Designing a minibinder against phospholipase D

How can a small helical protein grip a surface where exposed strand backbone and modest nonpolar patches lie among acidic and basic side chains? That is the problem at this site on phospholipase D from Actinomycetes, where a group that suits one neighbor may clash with the next.

Target sequence: MSAASRLGALLGRDEASAVAAALRQRHLPHLAAQRAFPLHRAEVKLLLSDLIATVGGADLAAAVLDGIAAVPRTTCPEPVWTTPNVPGIEGRTTLAVADMINRAERSVYAATYSASSKAEYVQALTNAIDRGVSVTIVLDRGMQEKNGGAVPKALAGARMWAYAPEPAGSWTPLQHAKLVVIDGNSALVTSANFSDSAARVNLECGLLSRDPEVAGGLVRQLETLYQQGALVDF

Starting binder, 81 residues: LTEEDLEELDAVDDDDFDEMLAVFRRLARKVGLSPRAAQPFLWPYVDRADEAERLGDDEALRRVTREARRAARRLLREAAQ

Computed backbone of the complex, before any changes:
């Protein structure tokens, strides 16, 4: 597969445009690749070097990336793994939820069952708030009470929702969804909580979608649950 | 908060919600409005703008941008006092 074709498979529209701009600013491939999603940065760096050599310069490579960005395309969901390096298990990449949040320009919707105020994910949400990004997070009230409320304090100002169903006999209902939606146009649905163990030691899997219909559908469902009283103010 | 600041906010094209938001963020920092205090302003307008853009509803986007601009003016004036 050519470098151009592989870059087209790896980069979404905004990524391809940002990489093209970095090349025009005379950034070397390793700096330009930082505009790509973290899971792909090592490969994008190599592909950019190859593309530049093949087409005969950074300006021509940037034009190819503009062409990649201009093509309308159906995005398939992409598996995202967090794993120790274990031979035979998919995923040389780490879960990059924190980087998705750090790229947000307008909005973040997030949901998690458990969280740690020191986790990269929670720190990224704090940084998003500080940048003026709209932040909404769905938490499990019981889990946050057990943890002393450190996460609600860290995210002060964010819109915080809790799951409040009617009791189901002897079962305690939980808010067990784990997801993040960025700018209403990309989403990760994952097994991973916003905790240190999910980030460092657990085997976790998720699906990344760059389909705005998927992202918008998740947001609308959360808003509908709030409007109907299944989610309430935390 | 100067008349020139408010003129900058008013000059943003109704089609450009992102520029309105960028101007608001700059002016909020200038007047000391904390990002955390700004969150309740952000939630409803950002949600509506994202929906309008996803649906391709240009009229709804212009309406949201105008409403957000008016709310931003009030919030910035209050924070500047």
């Amino acid at each position: 597969m050519s470098a151009a074709s592989r870059l087209g498979a790896l980069l979404g529209r905004d990524e391809a445009s940002a990489v093209a701009a970095a090349l025009r600013q005379r950034h070397l491939p390793h700096l330009a690749a930082q505009r790509a999603f973290p899971l792909h940065r090592a490969e994008v760096k190599l592909l950019l070097s190859d593309l530049i050599a093949t087409v005969g310069g950074a300006d021509l490579a940037a034009a190819v990336l503009d062409g990649i960005a201009a093509v309308p395309r159906t995005t398939c969901p992409e598996p995202v793994w967090t794993t120790p390096n274990v031979p035979g298990i998919e995923g040389r990449t780490t879960l990059a939820v924190a980087d998705m949040i750090n790229r947000a320009e307008r909005s973040v919707y997030a949901a998690t069952y458990s969280a740690s105020s020191k986790a990269e994910y929670v720190q990224a949400l704090t940084n998003a708030i500080d940048r003026g990004v709209s932040v909404t997070i769905v938490l499990d009230r019981g889990m946050q009470e057990k943890n002393g409320g450190a996460v609600p304090k860290a995210l002060a100002g964010a819109r915080m929702w809790a799951y409040a169903p009617e009791p189901a006999g002897s079962w305690t209902p939980l808010q067990h969804a784990k997801l993040v939606v960025i700018d209403g146009n990309s989403a990760l649905v994952t097994s991973a909580n916003f905790s240190d163990s999910a980030a460092r030691v657990n085997l976790e899997c998720g699906l990344l979608s760059r389909d705005p219909e998927v992202a918008g559908g998740l947001v609308r469902q959360l808003e509908t649950l709030y409007q109907q009283g299944a989610l309430v103010d935390f | 908060l100067t008349e020139e600041d408010l003129e900058e906010l008013d000059a943003v094209d109704d089609d450009d919600f992102d520029e309105m938001l960028a101007v608001f963020r700059r002016l909020a920092r200038k007047v000391g409005l904390s990002p955390r205090a700004a969150q309740p302003f952000l939630w409803p307008y950002v949600d509506r703008a994202d929906e309008a853009e996803r649906l391709g509803d240009d009229e709804a986007l212009r309406r949201v941008t105008r409403e957000a601009r008016r709310a931003a003016r009030r919030l910035l004036r209050e924070a500047a006092q």

All structures and binding effects here are computed, not measured. Each mutant is built on and compared with the baseline, the best binder so far.

Binder R54 rests against target G216, near the similarly charged R220. What does R54→D do?

Prediction: The mutant binds far worse, with no reliable placement on the target. Aspartate could in principle attract R220, so arginine's reach may matter more than that repulsion.

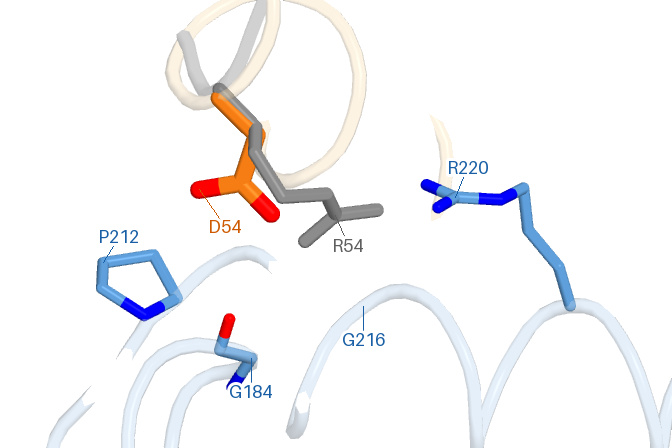
R54→D beside target G216 and R220, with the old side chain gray, the new one orange and target residues blue. In every panel, a dashed line is a polar contact in that particular model; the description keeps to bonds found in a majority of the models.

Binder G32 makes no lasting contact. D47 hydrogen-bonds to target Y109 and pairs with R159, near acidic E223, while D50 pairs with target R106 and hydrogen-bonds to S107. How does G32→R + D47→Q + D50→E fare?

Prediction: It comes out far behind, and its binding mode is uncertain. Losing the salt bridge to R159 could contribute, but no single mutation can be blamed.

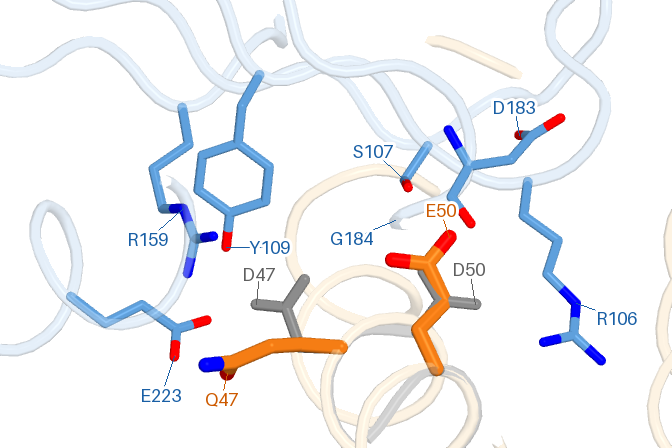
D47→Q and D50→E among target R106, S107, Y109, R159 and E223.

What about D47→Q alone, replacing the acid that engages target Y109 and R159?

Prediction: This is a poorer predicted binder, again without a dependable pose. In this setting, the charge pairing with R159 probably helps hold the binder in place.

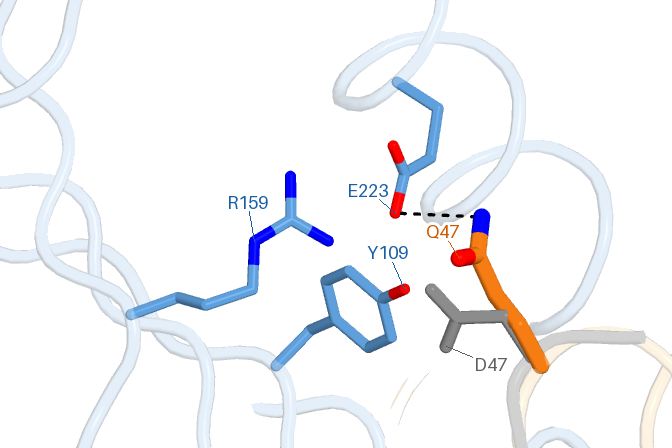
D47→Q with target Y109, R159 and E223.

Binder E19 and G32 have no persistent target partners, whereas D50 meets target R106 and S107. What follows from E19→A + G32→R + D50→E?

Prediction: A large predicted gain makes this the baseline. E50 keeps the S107 hydrogen bond and lies against target R106 and D183, despite sharing the latter's charge. Binder P35 also gains contact with target I129, while A19 and R32 stay off the interface. Glutamate's extra reach may help, but the three mutations share the credit.

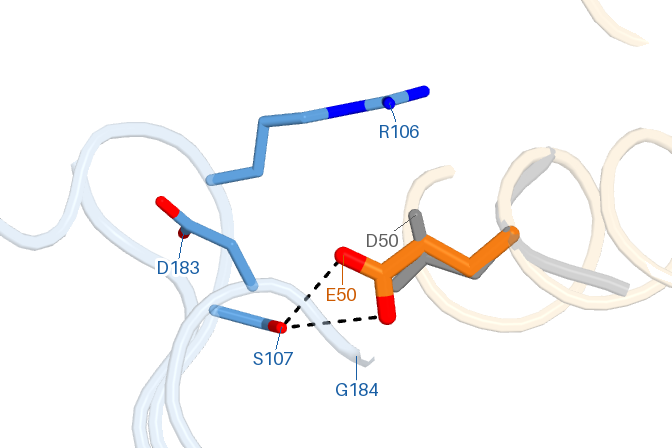
D50→E with target R106, S107, D183 and G184.

Binder A49, in helix 3, does not steadily touch the target. What happens with A49→L?

Prediction: The mutation is computed to be strongly unfavorable, leaving no clear bound arrangement. Contacts do not explain this, though leucine's bulk might disturb the binder's own packing.

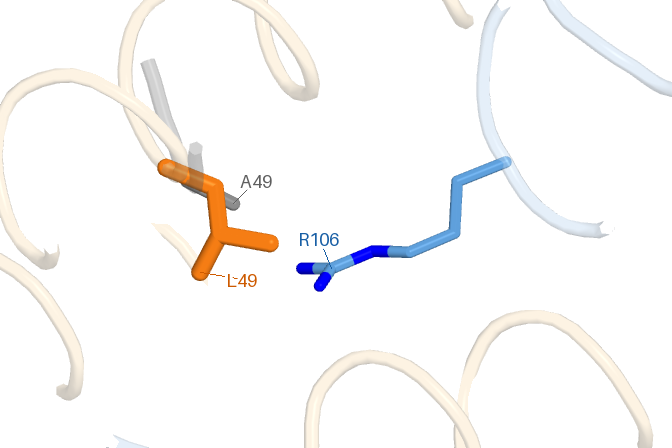
A49→L near target R106.

Binder E53 forms a salt bridge with target R106, R54 leans on target G216, and loop residue G56 has no regular partner. How does E53→L + R54→K + G56→A compare?

Prediction: It binds much worse and finds no convincing pose. Leucine cannot make the salt bridge, but the change of base or a stiffer loop could also be responsible.

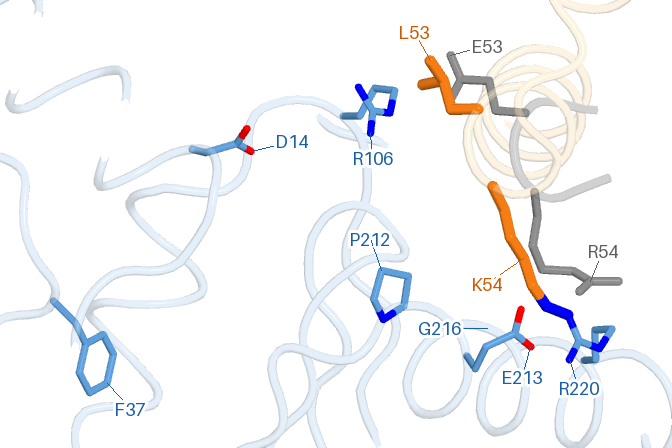
E53→L and R54→K with target R106, E213, G216 and R220.

Binder W43 covers target S134, A158 and R159, E50 meets target R106, S107 and D183, and A37 lacks a steady contact. What comes of A37→S + W43→F + E50→T?

Prediction: The result is a large predicted loss, with the docking unresolved. A smaller ring and a short, neutral residue at 50 plausibly both weaken the interface, though their effects cannot be separated.

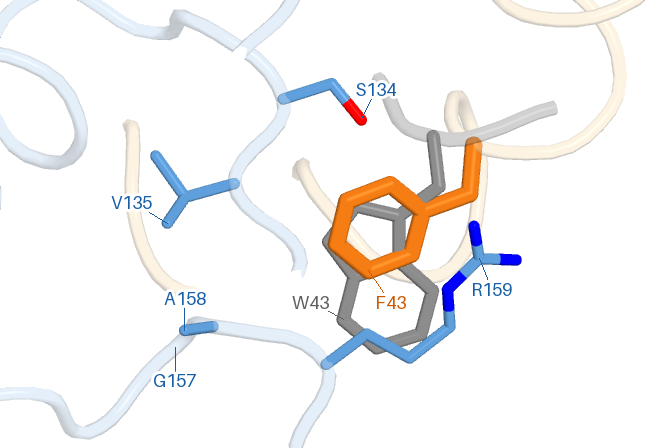
W43→F with target S134, V135, A158 and R159.

Binder D47 still engages target Y109 and R159, close to E223. What does D47→Q do on the present baseline?

Prediction: This time it comes out ahead and is carried forward. Q47 gives up the old polar contacts and settles against target E223, while binder R54 gains a salt bridge to target E213. Relief of acid-to-acid repulsion may pay off only once the interface is otherwise secure. The same mutation can evidently have opposite predicted effects in different backgrounds.

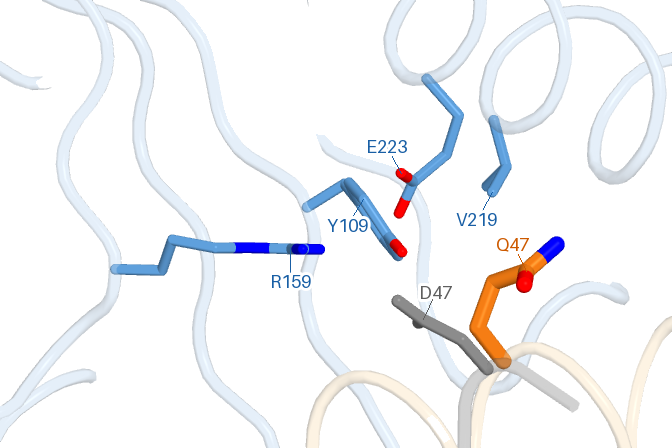
D47→Q among target Y109, R159, V219 and E223.

Binder E50 sits between target R106 and D183, hydrogen-bonded to S107. What is the effect of reversing its charge with E50→R?

Prediction: The mutant is a far poorer predicted binder, with no trustworthy pose. Repulsion from R106 likely outweighs any attraction to D183.

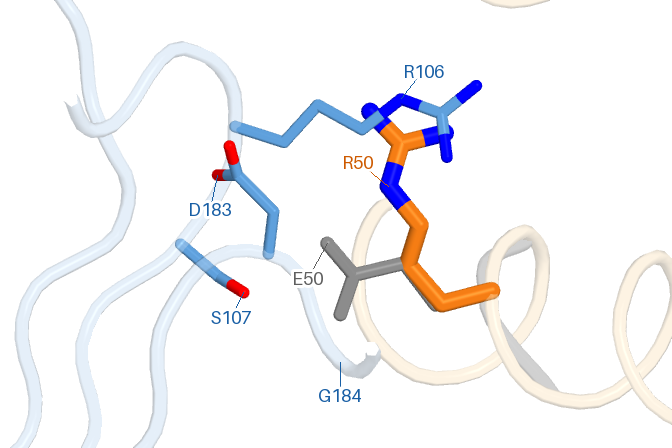
E50→R with target R106, S107 and D183.

Binder P35 nestles against target I129 and D130. How does P35→D turn out?

Prediction: It falls far behind, and its position on the target is unclear. A carboxylate probably suits neither the nonpolar isoleucine nor the neighboring acid.

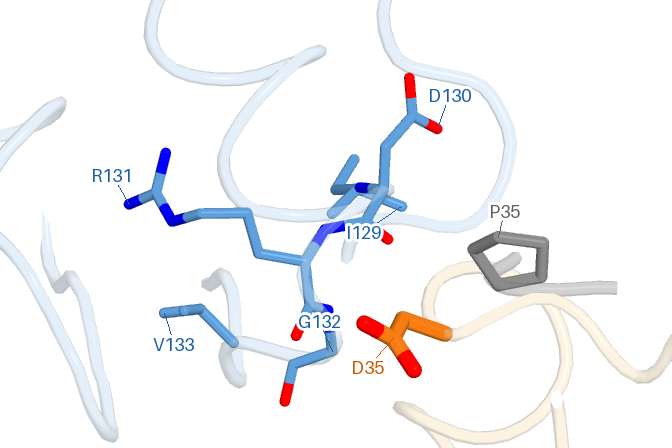
P35→D beside target I129, D130 and R131.

Binder E53 pairs with target R106. What happens when E53→D keeps the charge but shortens the side chain?

Prediction: The change is computed to be highly unfavorable, and no firm pose emerges. The acid may need glutamate's length to reach R106, and aspartate is also less suited to a helix.

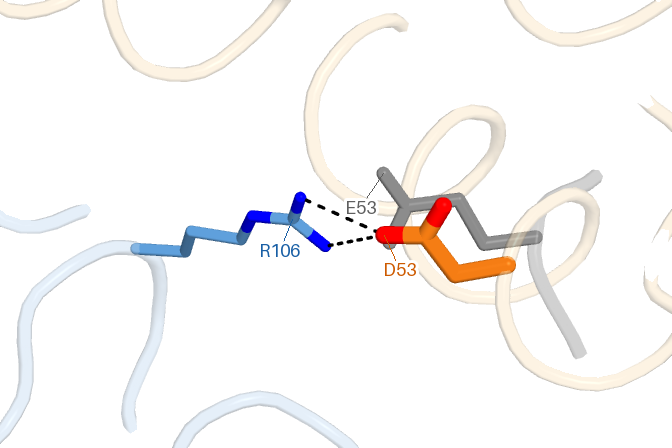
E53→D with target R106.

Binder P44 lies within helix 3 and has no stable contact with the target. What does P44→E bring?

Prediction: The mutant is predicted to bind better and becomes the baseline. E44 also stays clear of the target, and binder Q39 loses a contact with target S134, so contacts do not account for the gain. Replacing proline restores a backbone NH, which may steady the binding helix.

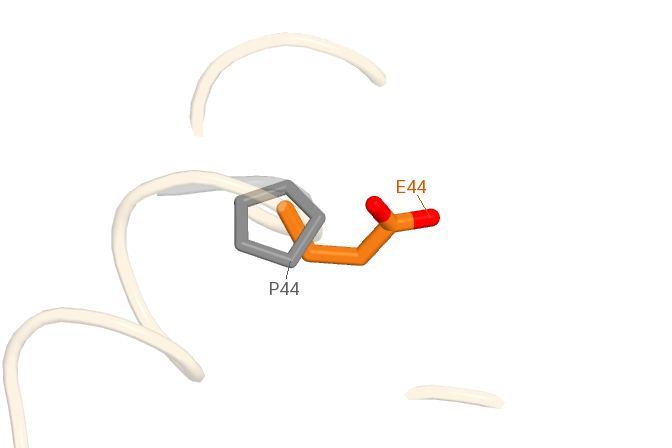
P44→E, with no target residue near enough to be drawn.

In this baseline, binder E50 forms a salt bridge with target R106, hydrogen-bonds to S107 and touches D183. What about returning to aspartate with E50→D?

Prediction: It comes out behind. D50 keeps the salt bridge but loses S107 and D183, although binder F17 now touches target R106. With position 50 changed alone, the result suggests that length counts here as well as charge.

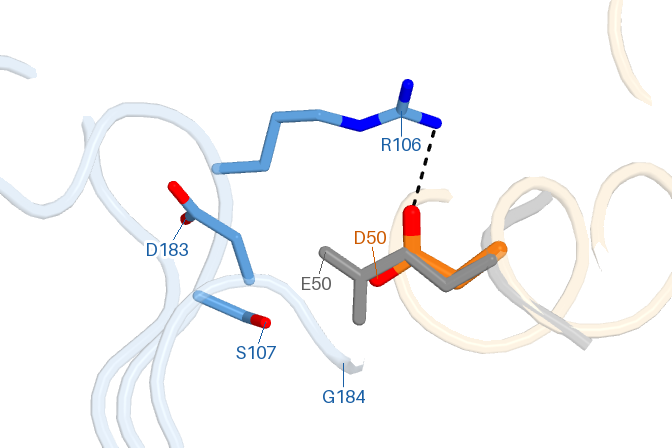
E50→D with target R106, S107 and D183.

Binder D18, in helix 2, also pairs with target R106. How does D18→S fare?

Prediction: Binding is essentially unchanged, and the baseline keeps D18. S18 hydrogen-bonds to R106 instead. Binder Q47 gains contact with target Y109 and V219, while W43 loses target S134. The charge at 18 may be dispensable because binder E50 and E53 already offer acids to R106.

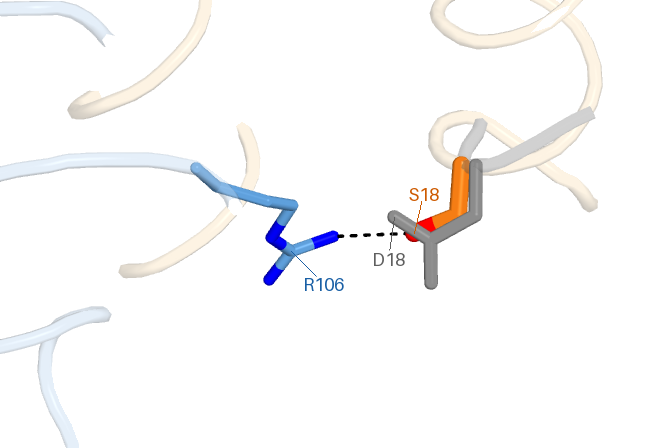
D18→S with target R106.

Binder V46 fits against target R106 and S134. What does V46→A do?

Prediction: It is predicted to bind worse. A46 touches only R106, and binder Q47 loses target E223. Binder R36 gains a hydrogen bond to the backbone of target A154, but this apparently cannot make up for the space left by valine's methyl groups.

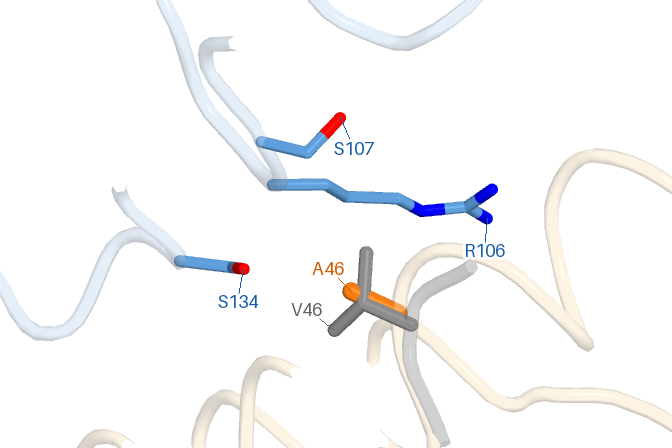
V46→A with target R106, S107 and S134.

Binder Q39 hydrogen-bonds to the backbone of target V133 and V135 and contacts I129 and G157. What follows from Q39→T?

Prediction: The predicted loss is large, with no well-defined complex. Threonine is probably too short to replace glutamine's amide, which can both donate and accept hydrogen bonds along a strand edge.

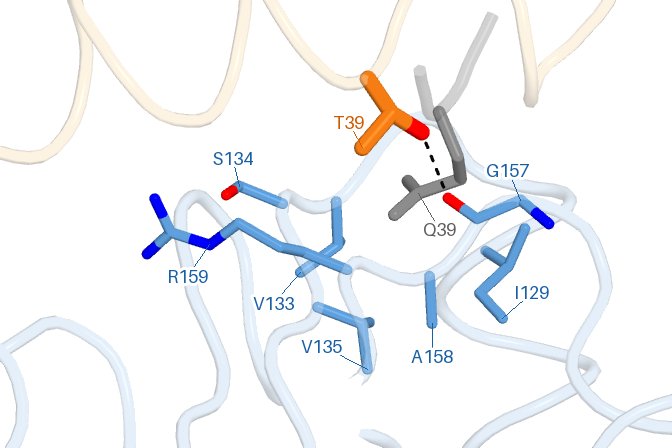
Q39→T with target I129, V133, V135 and G157.

The best design overall carries E19→A + G32→R + P44→E + D47→Q + D50→E. It is predicted to bind far better than the starting binder, with a confidently modelled interface.

Final sequence: LTEEDLEELDAVDDDDFDAMLAVFRRLARKVRLSPRAAQPFLWEYVQRAEEAERLGDDEALRRVTREARRAARRLLREAAQ

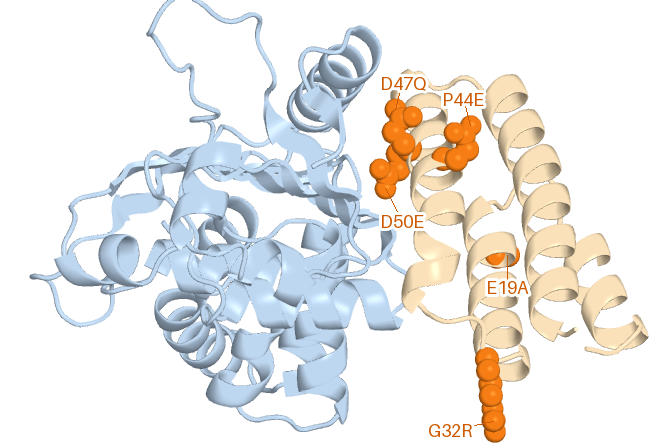
The final complex, with the target pale blue, the binder pale orange and side chains that differ from the start as orange spheres.

What, then, does this target want from a binder?

The predictions favor an interface carried mainly by helix 3. Binder Q39 supplies a long amide for the target's exposed strand, P35 a compact nonpolar ring for I129, and V46 enough bulk to reach S134. W43 spreads a broad ring over target S134, A158 and R159, although it is never varied alone. Binder R25 and L42 and the salt bridge from E51 to target R220 also feature in the model, but are untested.

Around target R106, the predictions favor glutamates at binder positions 50 and 53, while position 18 tolerates serine. They favor arginine at 54, near target E213 and G216, and glutamate over proline at 44. Neutral glutamine at 47 is preferred only in the background carrying A19, R32 and E50. They argue against shortening the side chains at 39, 46, 50 or 53, placing aspartate at 35 or 54, putting arginine at 50, or enlarging A49 to leucine.